Researcher: A loop tyrosine stands out at this site, with side chains from two binder helices gathered around it. It belongs to our target, a transcription elongation factor GreA/GreB C-terminal domain-containing protein from Alcaligenaceae.

The target sequence is: MHAPLHERILTELDHARLAGLLTRLTARGYVEASHDAHDLLDTTPILPGRAVPPDIVTMRTRIRLRDDAGQERALRLVYPAEADAGHGDISVLSPLGLSLIGCRMGQTIQWQGPDRVVHRGTVAEILYQPEAAGDYGT

The starting minibinder, 87 residues long, is: RRRRWRRRKRRVSELLKRVLYSFFKNYKASGQPPKSPEELKREALEKFIAALREELKDDDVDVEQEIEDSKLLFDVLFDATVFHFLL

Co-folded model of the target and the binder:
Amino acid sequence: MHAPLHERILTELDHARLAGLLTRLTARGYVEASHDAHDLLDTTPILPGRAVPPDIVTMRTRIRLRDDAGQERALRLVYPAEADAGHGDISVLSPLGLSLIGCRMGQTIQWQGPDRVVHRGTVAEILYQPEAAGDYGT
Amino acid sequence: RRRRWRRRKRRVSELLKRVLYSFFKNYKASGQPPKSPEELKREALEKFIAALREELKDDDVDVEQEIEDSKLLFDVLFDATVFHFLL
């Protein structure tokens, strides 16, 4: 009947770190801001970093995102404390970041922007994945 | 009790979204020379804190605690808003 949501994969470390961050938001009362992240953590398969395919968007992975108009932009998923806007860093807990984490190259994603409009894009390329380079944490 | 607390948190979240959207919209439209990400974040935070104090002036709450409690949410939404307007 309904098409399933595309499969995602999280590394053990990414799952644990996201869960901790989400607990901090919930403890401060910001439950609605964390709703989509809760769903992600509850439904997403977990693999060791050494086992994750190289075409999966993990934390600190740099990608090229292509929008519906064909415009491409490079970005890197980060935790909020690590963001450097000059380097195209976006927070994993943002709507865009949550739509990207765990996705496979070639997948189409959606996110709601601050303008409340739904935007669409495709993970056109993995430019750097830490796990593929042998960096499994820290 | 719990409903008032949850409603206040929603008010803060919505205020933050409005403040960030307005801040970057005005910045983009202003034609100013580019500012560093650090300066933009500091200025946006200042505007949010001022707006939060005004929003909560009639509530019987510790506003300084609410400012502290909202900083993580600010970081999360600031990055998303930067991407939308600037990247």
């Amino acid at each position: 009947m309904h098409a399933p949501l595309h499969e995602r994969i999280l590394t053990e470390l990414d799952h644990a770190r996201l869960a901790g961050l989400l607990t901090r938001l919930t403890a401060r009362g910001y439950v609605e801001a964390s709703h989509d992240a809760h769903d992600l953590l509850d439904t997403t398969p977990i693999l060791p970093g050494r086992a994750v395919p190289p075409d999966i968007v993990t934390m600190r992975t740099r990608i090229r995102l292509r929008d519906d108009a064909g415009q491409e932009r490079a970005l890197r998923l980060v935790y909020p404390a690590e963001a450097d806007a000059g380097h195209g860093d976006i927070s994993v807990l943002s709507p865009l970041g949550l739509s990207l984490i765990g996705c496979r190259m070639g997948q189409t994603i959606q996110w709601q922007g601050p303008d409340r409009v739904v935007h669409r894009g495709t993970v056109a390329e993995i430019l750097y994945q830490p796990e593929a380079a042998g960096d499994y944490g820290t | 009790r719990r409903r008032r607390w949850r409603r206040r948190k929603r008010r803060v979240s919505e205020l933050l979204k409005r403040v960030l959207y307005s801040f970057f919209k005005n910045y983009k439209a202003s034609g100013q020379p580019p500012k560093s990400p650090e300066e933009l974040k500091r200025e946006a935070l200042e505007k949010f804190i001022a707006a939060l104090r005004e929003e909560l002036k009639d509530d019987d709450v510790d506003v300084e605690q609410e400012i502290e409690d909202s900083k993580l949410l600010f970081d999360v939404l600031f990055d998303a808003t930067v991407f939308h307007f600037l990247l």

Modeller: The structures are computed rather than measured, so every effect on binding is a prediction too. Each round makes substitutions in the template, meaning the best binder so far, and is judged against it.

Researcher: Summarise what V12I means for binding to the target.

Modeller: Predicted binding is essentially unaltered. Val12, in the binder's first helix, rests against that loop tyrosine, the target's Tyr30, and isoleucine does the same. Its extra carbon finds no new partner, and the template keeps valine.

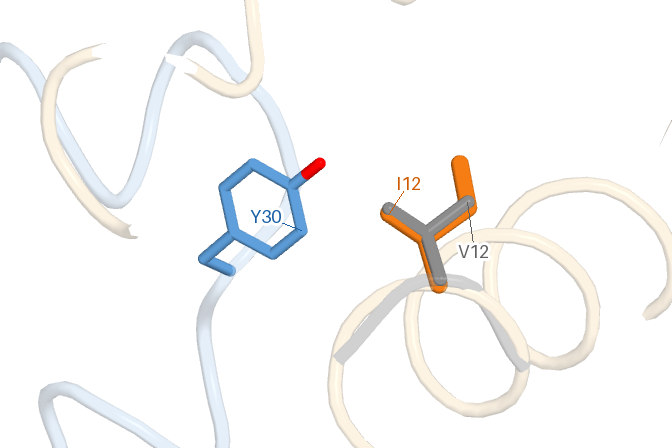
V12I beside target Tyr30, with the old side chain in gray, the new one in orange and the target's residues in blue. Throughout, dashed lines are the polar contacts of just the one model drawn; the description keeps to bonds found in a majority of the models.

Researcher: Would V82E with F83E hurt the binder's grip?

Modeller: No, the pair is predicted to improve it, and both enter the template. In the binder's third helix, Phe83 lies against target Arg73, Leu75, Ile90 and Leu96. Glu83 keeps the Ile90 contact and hydrogen bonds to the target's Ser94 and Ser91 backbone, apparently satisfying polar groups that a phenyl ring cannot. Binder Glu82 meets target Ala85 more fully than valine does, though it sits near the like charge of target Asp84. This round alone cannot divide the credit.

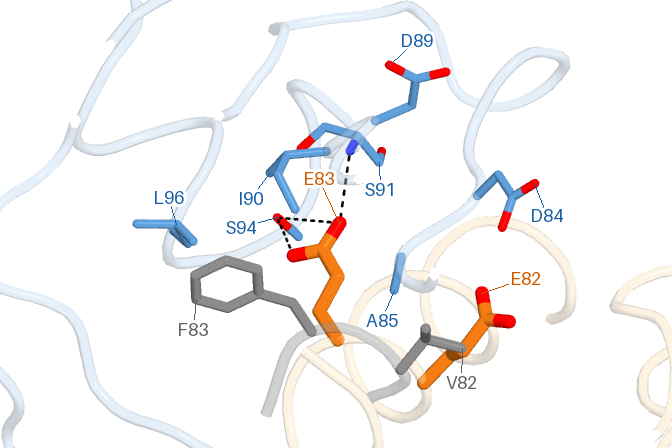
V82E and F83E with target Asp84, Ala85, Ile90, Ser91, Ser94 and Leu96.

Researcher: Does D69Y with E83A give better affinity than the template has?

Modeller: No, predicted affinity is poorer, so neither is kept. In the third helix, Tyr69 still touches target Arg28 but lacks the salt bridge that Asp69 makes with it. Binder Ala83 cannot hydrogen bond to target Ser91 or Ser94 and only grazes Ala85 and Ile90. Either loss could be responsible.

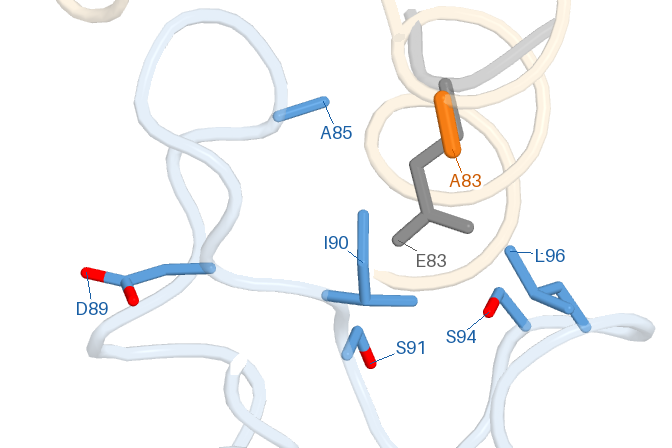
E83A with target Ala85, Ile90, Ser91 and Ser94.

Researcher: How would you characterise the impact of W5F with E83V on the bound state?

Modeller: The modelled bound state is destabilised, and the template stands. Trp5, in the first helix, covers target Arg28 and Gly29, whereas the smaller phenylalanine reaches only Gly29. Binder Val83 nestles against target Ala85, Ile90 and Leu96 but gives up the hydrogen bonds to the serines. The added packing seems not to cover the combined losses.

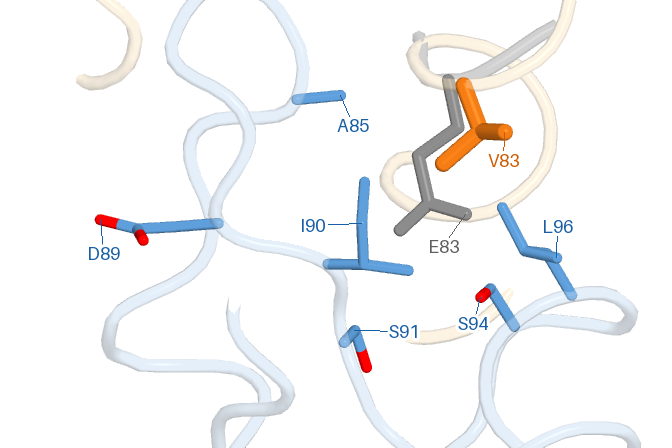
E83V with target Ala85, Ile90, Ser91, Ser94 and Leu96.

Researcher: What happens to affinity when R10K is introduced?

Modeller: Computed affinity holds steady. Arg10, in the first helix, hardly reaches target Glu32, while lysine forms a salt bridge with it. Such a pair may gain little when water competes for both charges. The template keeps arginine.

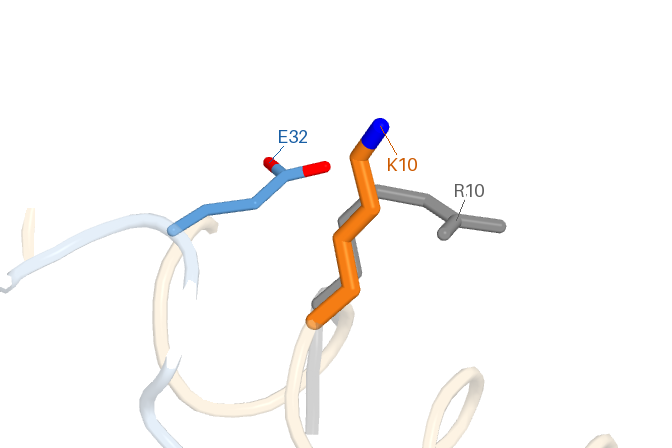
R10K beside target Glu32.

Researcher: Does K9Y hurt binding?

Modeller: Yes, it is predicted to hurt. Lys9, in the first helix, runs along target Arg28, Gly29 and Tyr30 and hydrogen bonds to the Arg28 backbone. Tyrosine retains only the Tyr30 contact, and binder Val12 and Ser70 lose their own touch on that ring. A slender, flexible chain with a donor at its tip seems to suit this stretch, and lysine stays.

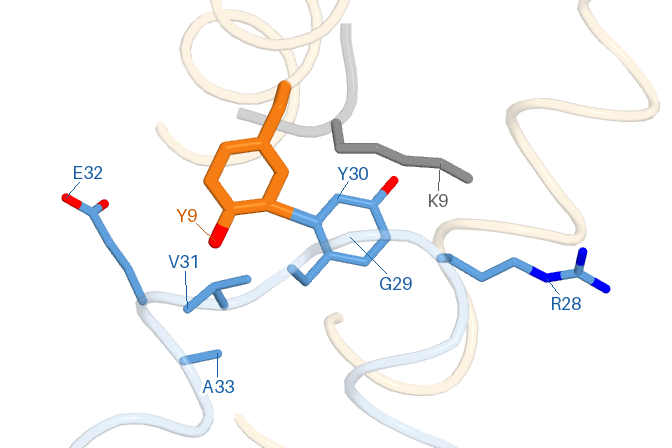
K9Y with the target stretch from Arg28 to Ala33.

Researcher: Sum up the binding consequence of V76I.

Modeller: Binding is expected to be about the same. Val76, in the third helix, contacts target Leu93, and isoleucine reaches target Leu25 as well. Both suit these hydrophobic neighbours, but the longer reach brings no clear benefit, so valine remains.

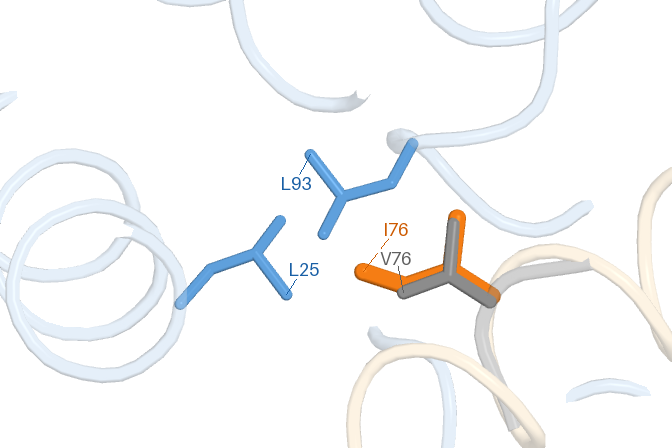
V76I with target Leu25 and Leu93.

Researcher: Would S13M loosen the binder's hold on the target?

Modeller: No, predicted binding holds steady. Ser13, in the first helix, just brushes target Tyr30, while methionine extends to target Glu32 and Ala33. Elsewhere, binder Glu83 trades its backbone partner from target Ser91 to Leu96, and binder Leu87 leaves target Leu75. The gains and losses may cancel, and serine is retained.

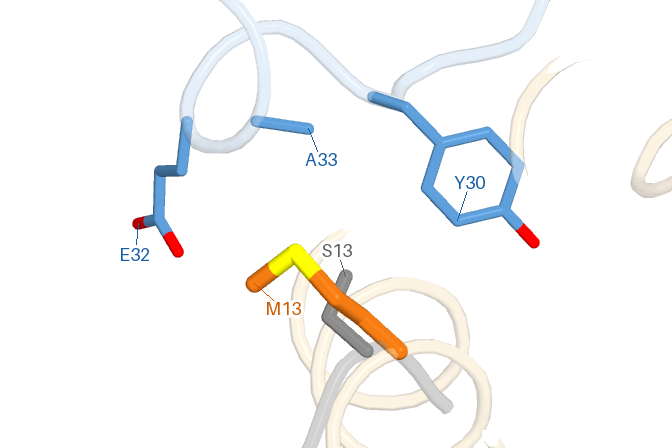
S13M with target Tyr30, Glu32 and Ala33.

Researcher: Does D79Y improve on the template's affinity?

Modeller: No, computed affinity is poorer. Asp79, in the third helix, sits against target Ala83 and Ser91, while tyrosine leans on Ala83 and Pro80. The ring may be too bulky for this space, although the contacts alone do not establish that. The template is unchanged.

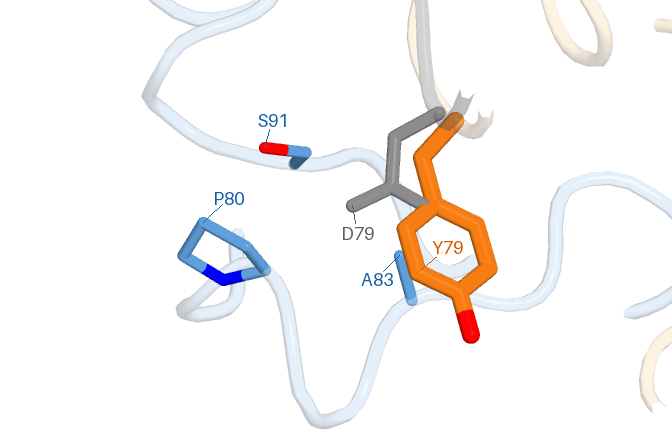
D79Y with target Pro80, Ala83 and Ser91.

Researcher: How does A80V affect the bound state?

Modeller: The bound state is predicted to be destabilised. Ala80, in the third helix, touches target Ser94, and valine adds target Pro95 and Pro114, so lost contacts are not the explanation. Valine branches right beside the backbone, which may crowd this spot or suit the helix less well. Alanine stays.

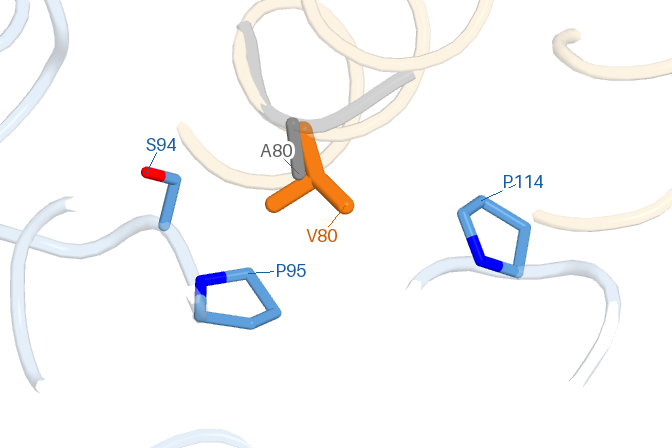
A80V with target Ser94, Pro95 and Pro114.

Researcher: What becomes of affinity with L87W?

Modeller: Modelled affinity stays about level. Leu87, the binder's last residue, lies on target Leu75 and Ile90, and its backbone hydrogen bonds to target Arg73. Tryptophan preserves these and spreads onto more of the target, including Leu65, Leu96 and Trp111. The contacts do not explain why the wider footprint earns nothing. The template keeps leucine.

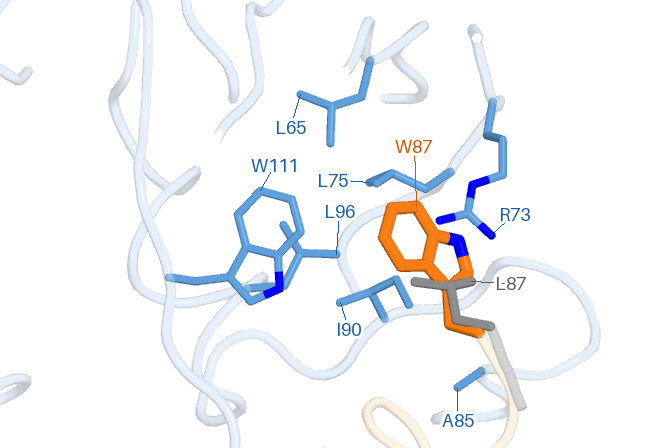
L87W with target Leu65, Arg73, Leu75, Ile90, Leu96 and Trp111.

Researcher: Does P37T harm binding?

Modeller: No, it is predicted to help, and Thr37 joins the template. Pro37, in the binder's second helix, simply rests against target Asp84, whereas threonine hydrogen bonds to it. Proline has no donor to offer a carboxylate, so that bond is a plausible cause. Other contacts shift too, with binder Glu82 gaining a hydrogen bond to the backbone of target Ala85.

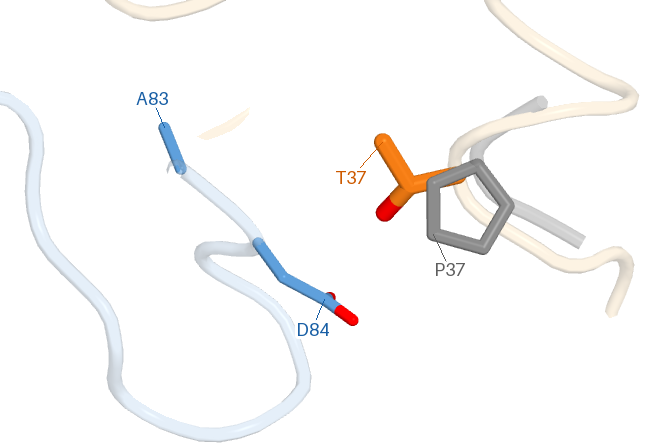
P37T with target Ala83 and Asp84.

Researcher: Summarise the effect of D79A on binding.

Modeller: Predicted binding is enhanced, and Ala79 is carried forward. The binder's aspartate presses on target Ala83 and Ser91, while alanine only skims them and Pro80. Meanwhile, binder Lys41 gains a hydrogen bond to the backbone of target Ala81, and binder Leu72 reaches target Leu21. A small, neutral residue may let the surfaces settle together while avoiding a partly buried charge.

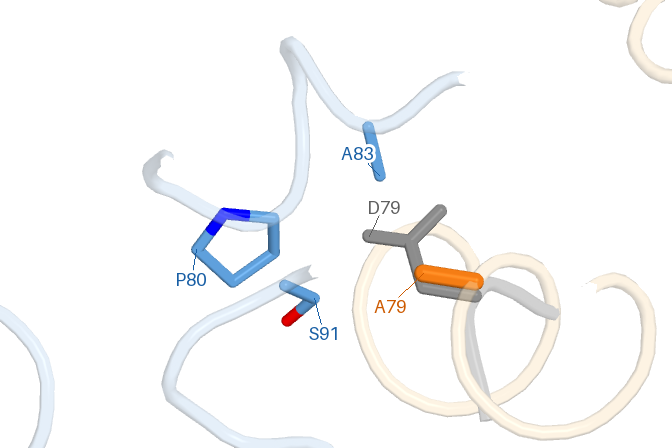
D79A with target Pro80, Ala83 and Ser91.

Researcher: Would E83I hurt the binder's grip?

Modeller: Yes, it is expected to weaken binding, so the binder keeps Glu83. Isoleucine maintains the contact with target Ile90 but cannot hydrogen bond to the target's Ser94 or Ser91 backbone. With no other substitution or contact change involved, this is the clearest sign that the glutamate's polar tip matters.

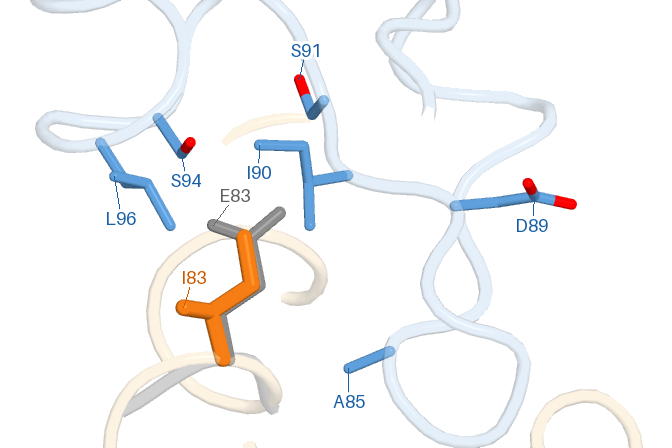
E83I with target Ile90, Ser91 and Ser94.

Researcher: Does R18K with A80Q give better affinity than the template has?

Modeller: No, predicted affinity is about equal, and neither is adopted. Position 18, in the first helix, has no lasting target contact with either side chain. Binder Gln80 keeps alanine's contact with target Ser94 and adds Pro95. That hints that valine's trouble here is its branching more than its size, though the paired substitution leaves some doubt.

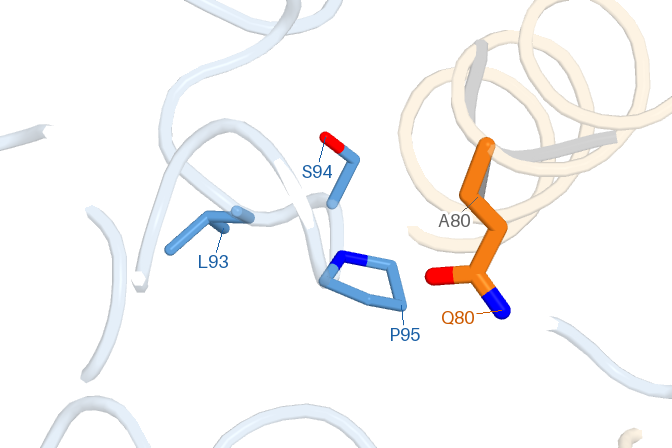
A80Q with target Leu93, Ser94 and Pro95.

Researcher: How would you describe the impact of E14S on the bound state?

Modeller: The computed bound state is essentially unaltered. Glu14, in the first helix, lies near the like charge of target Glu32, and serine removes that pairing without forming a stable contact of its own. Any repulsion is probably mild, and glutamate remains.

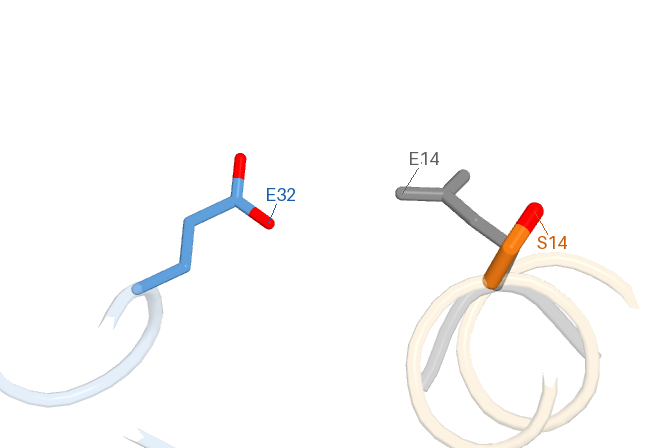
E14S with target Glu32.

Researcher: What happens to affinity when A79F goes into the binder?

Modeller: Predicted affinity falls sharply, and alanine stays. Phenylalanine bears on target Pro80 and Ala83, which alanine scarcely meets. Binder Lys41 loses its hydrogen bond to target Ala81, and binder Asp75 comes away from target Pro80 and Ala81. The ring seems to wedge the surfaces apart, in keeping with the result for tyrosine here.

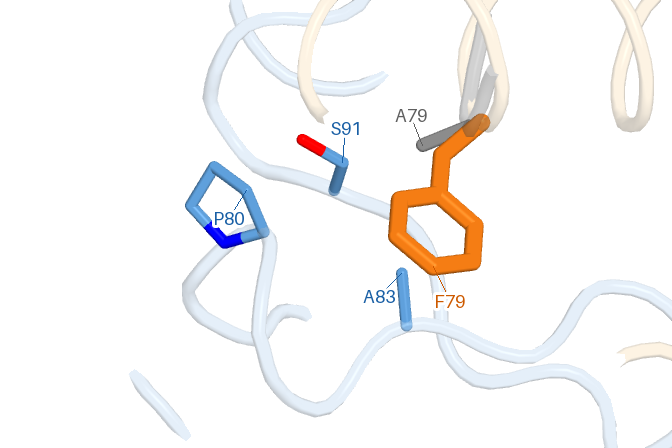
A79F with target Pro80, Ala83 and Ser91.

Researcher: Which design is best overall?

Modeller: The template carrying P37T, D79A, V82E and F83E, which is predicted to bind far better than the start, with a confidently modelled interface.

Its sequence is: RRRRWRRRKRRVSELLKRVLYSFFKNYKASGQPPKSTEELKREALEKFIAALREELKDDDVDVEQEIEDSKLLFDVLFAATEEHFLL

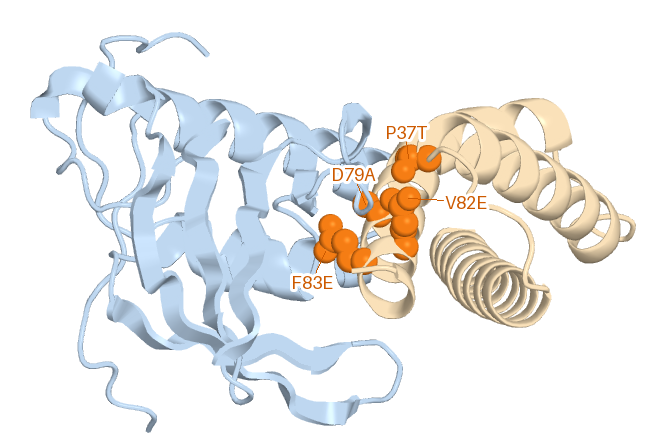
The whole final complex, with the target in pale blue, the binder in pale orange and the side chains that differ from the start as orange spheres.

Researcher: What does this target want from a binder?

Modeller: The predictions favor well-placed hydrogen bonds over added bulk. They prefer glutamate at binder position 83, facing target Ser91 and Ser94, threonine at 37, facing target Asp84, and lysine at 9, along the target's Arg28 to Tyr30. They also favor a small residue at binder position 79, and alanine is enough at 80.

Around these, binder Leu72, Leu73, Val76 and Leu87 supply hydrophobic packing, and enlarging the last two brings no predicted gain. Binder Trp5, Asp69 and Glu82 also meet the target, but they change only in paired substitutions, so their separate worth is uncertain.

On the binder, the predictions argue against aromatic rings at 79, tyrosine at 9, valine at 80, and hydrophobic replacements for the glutamate at 83.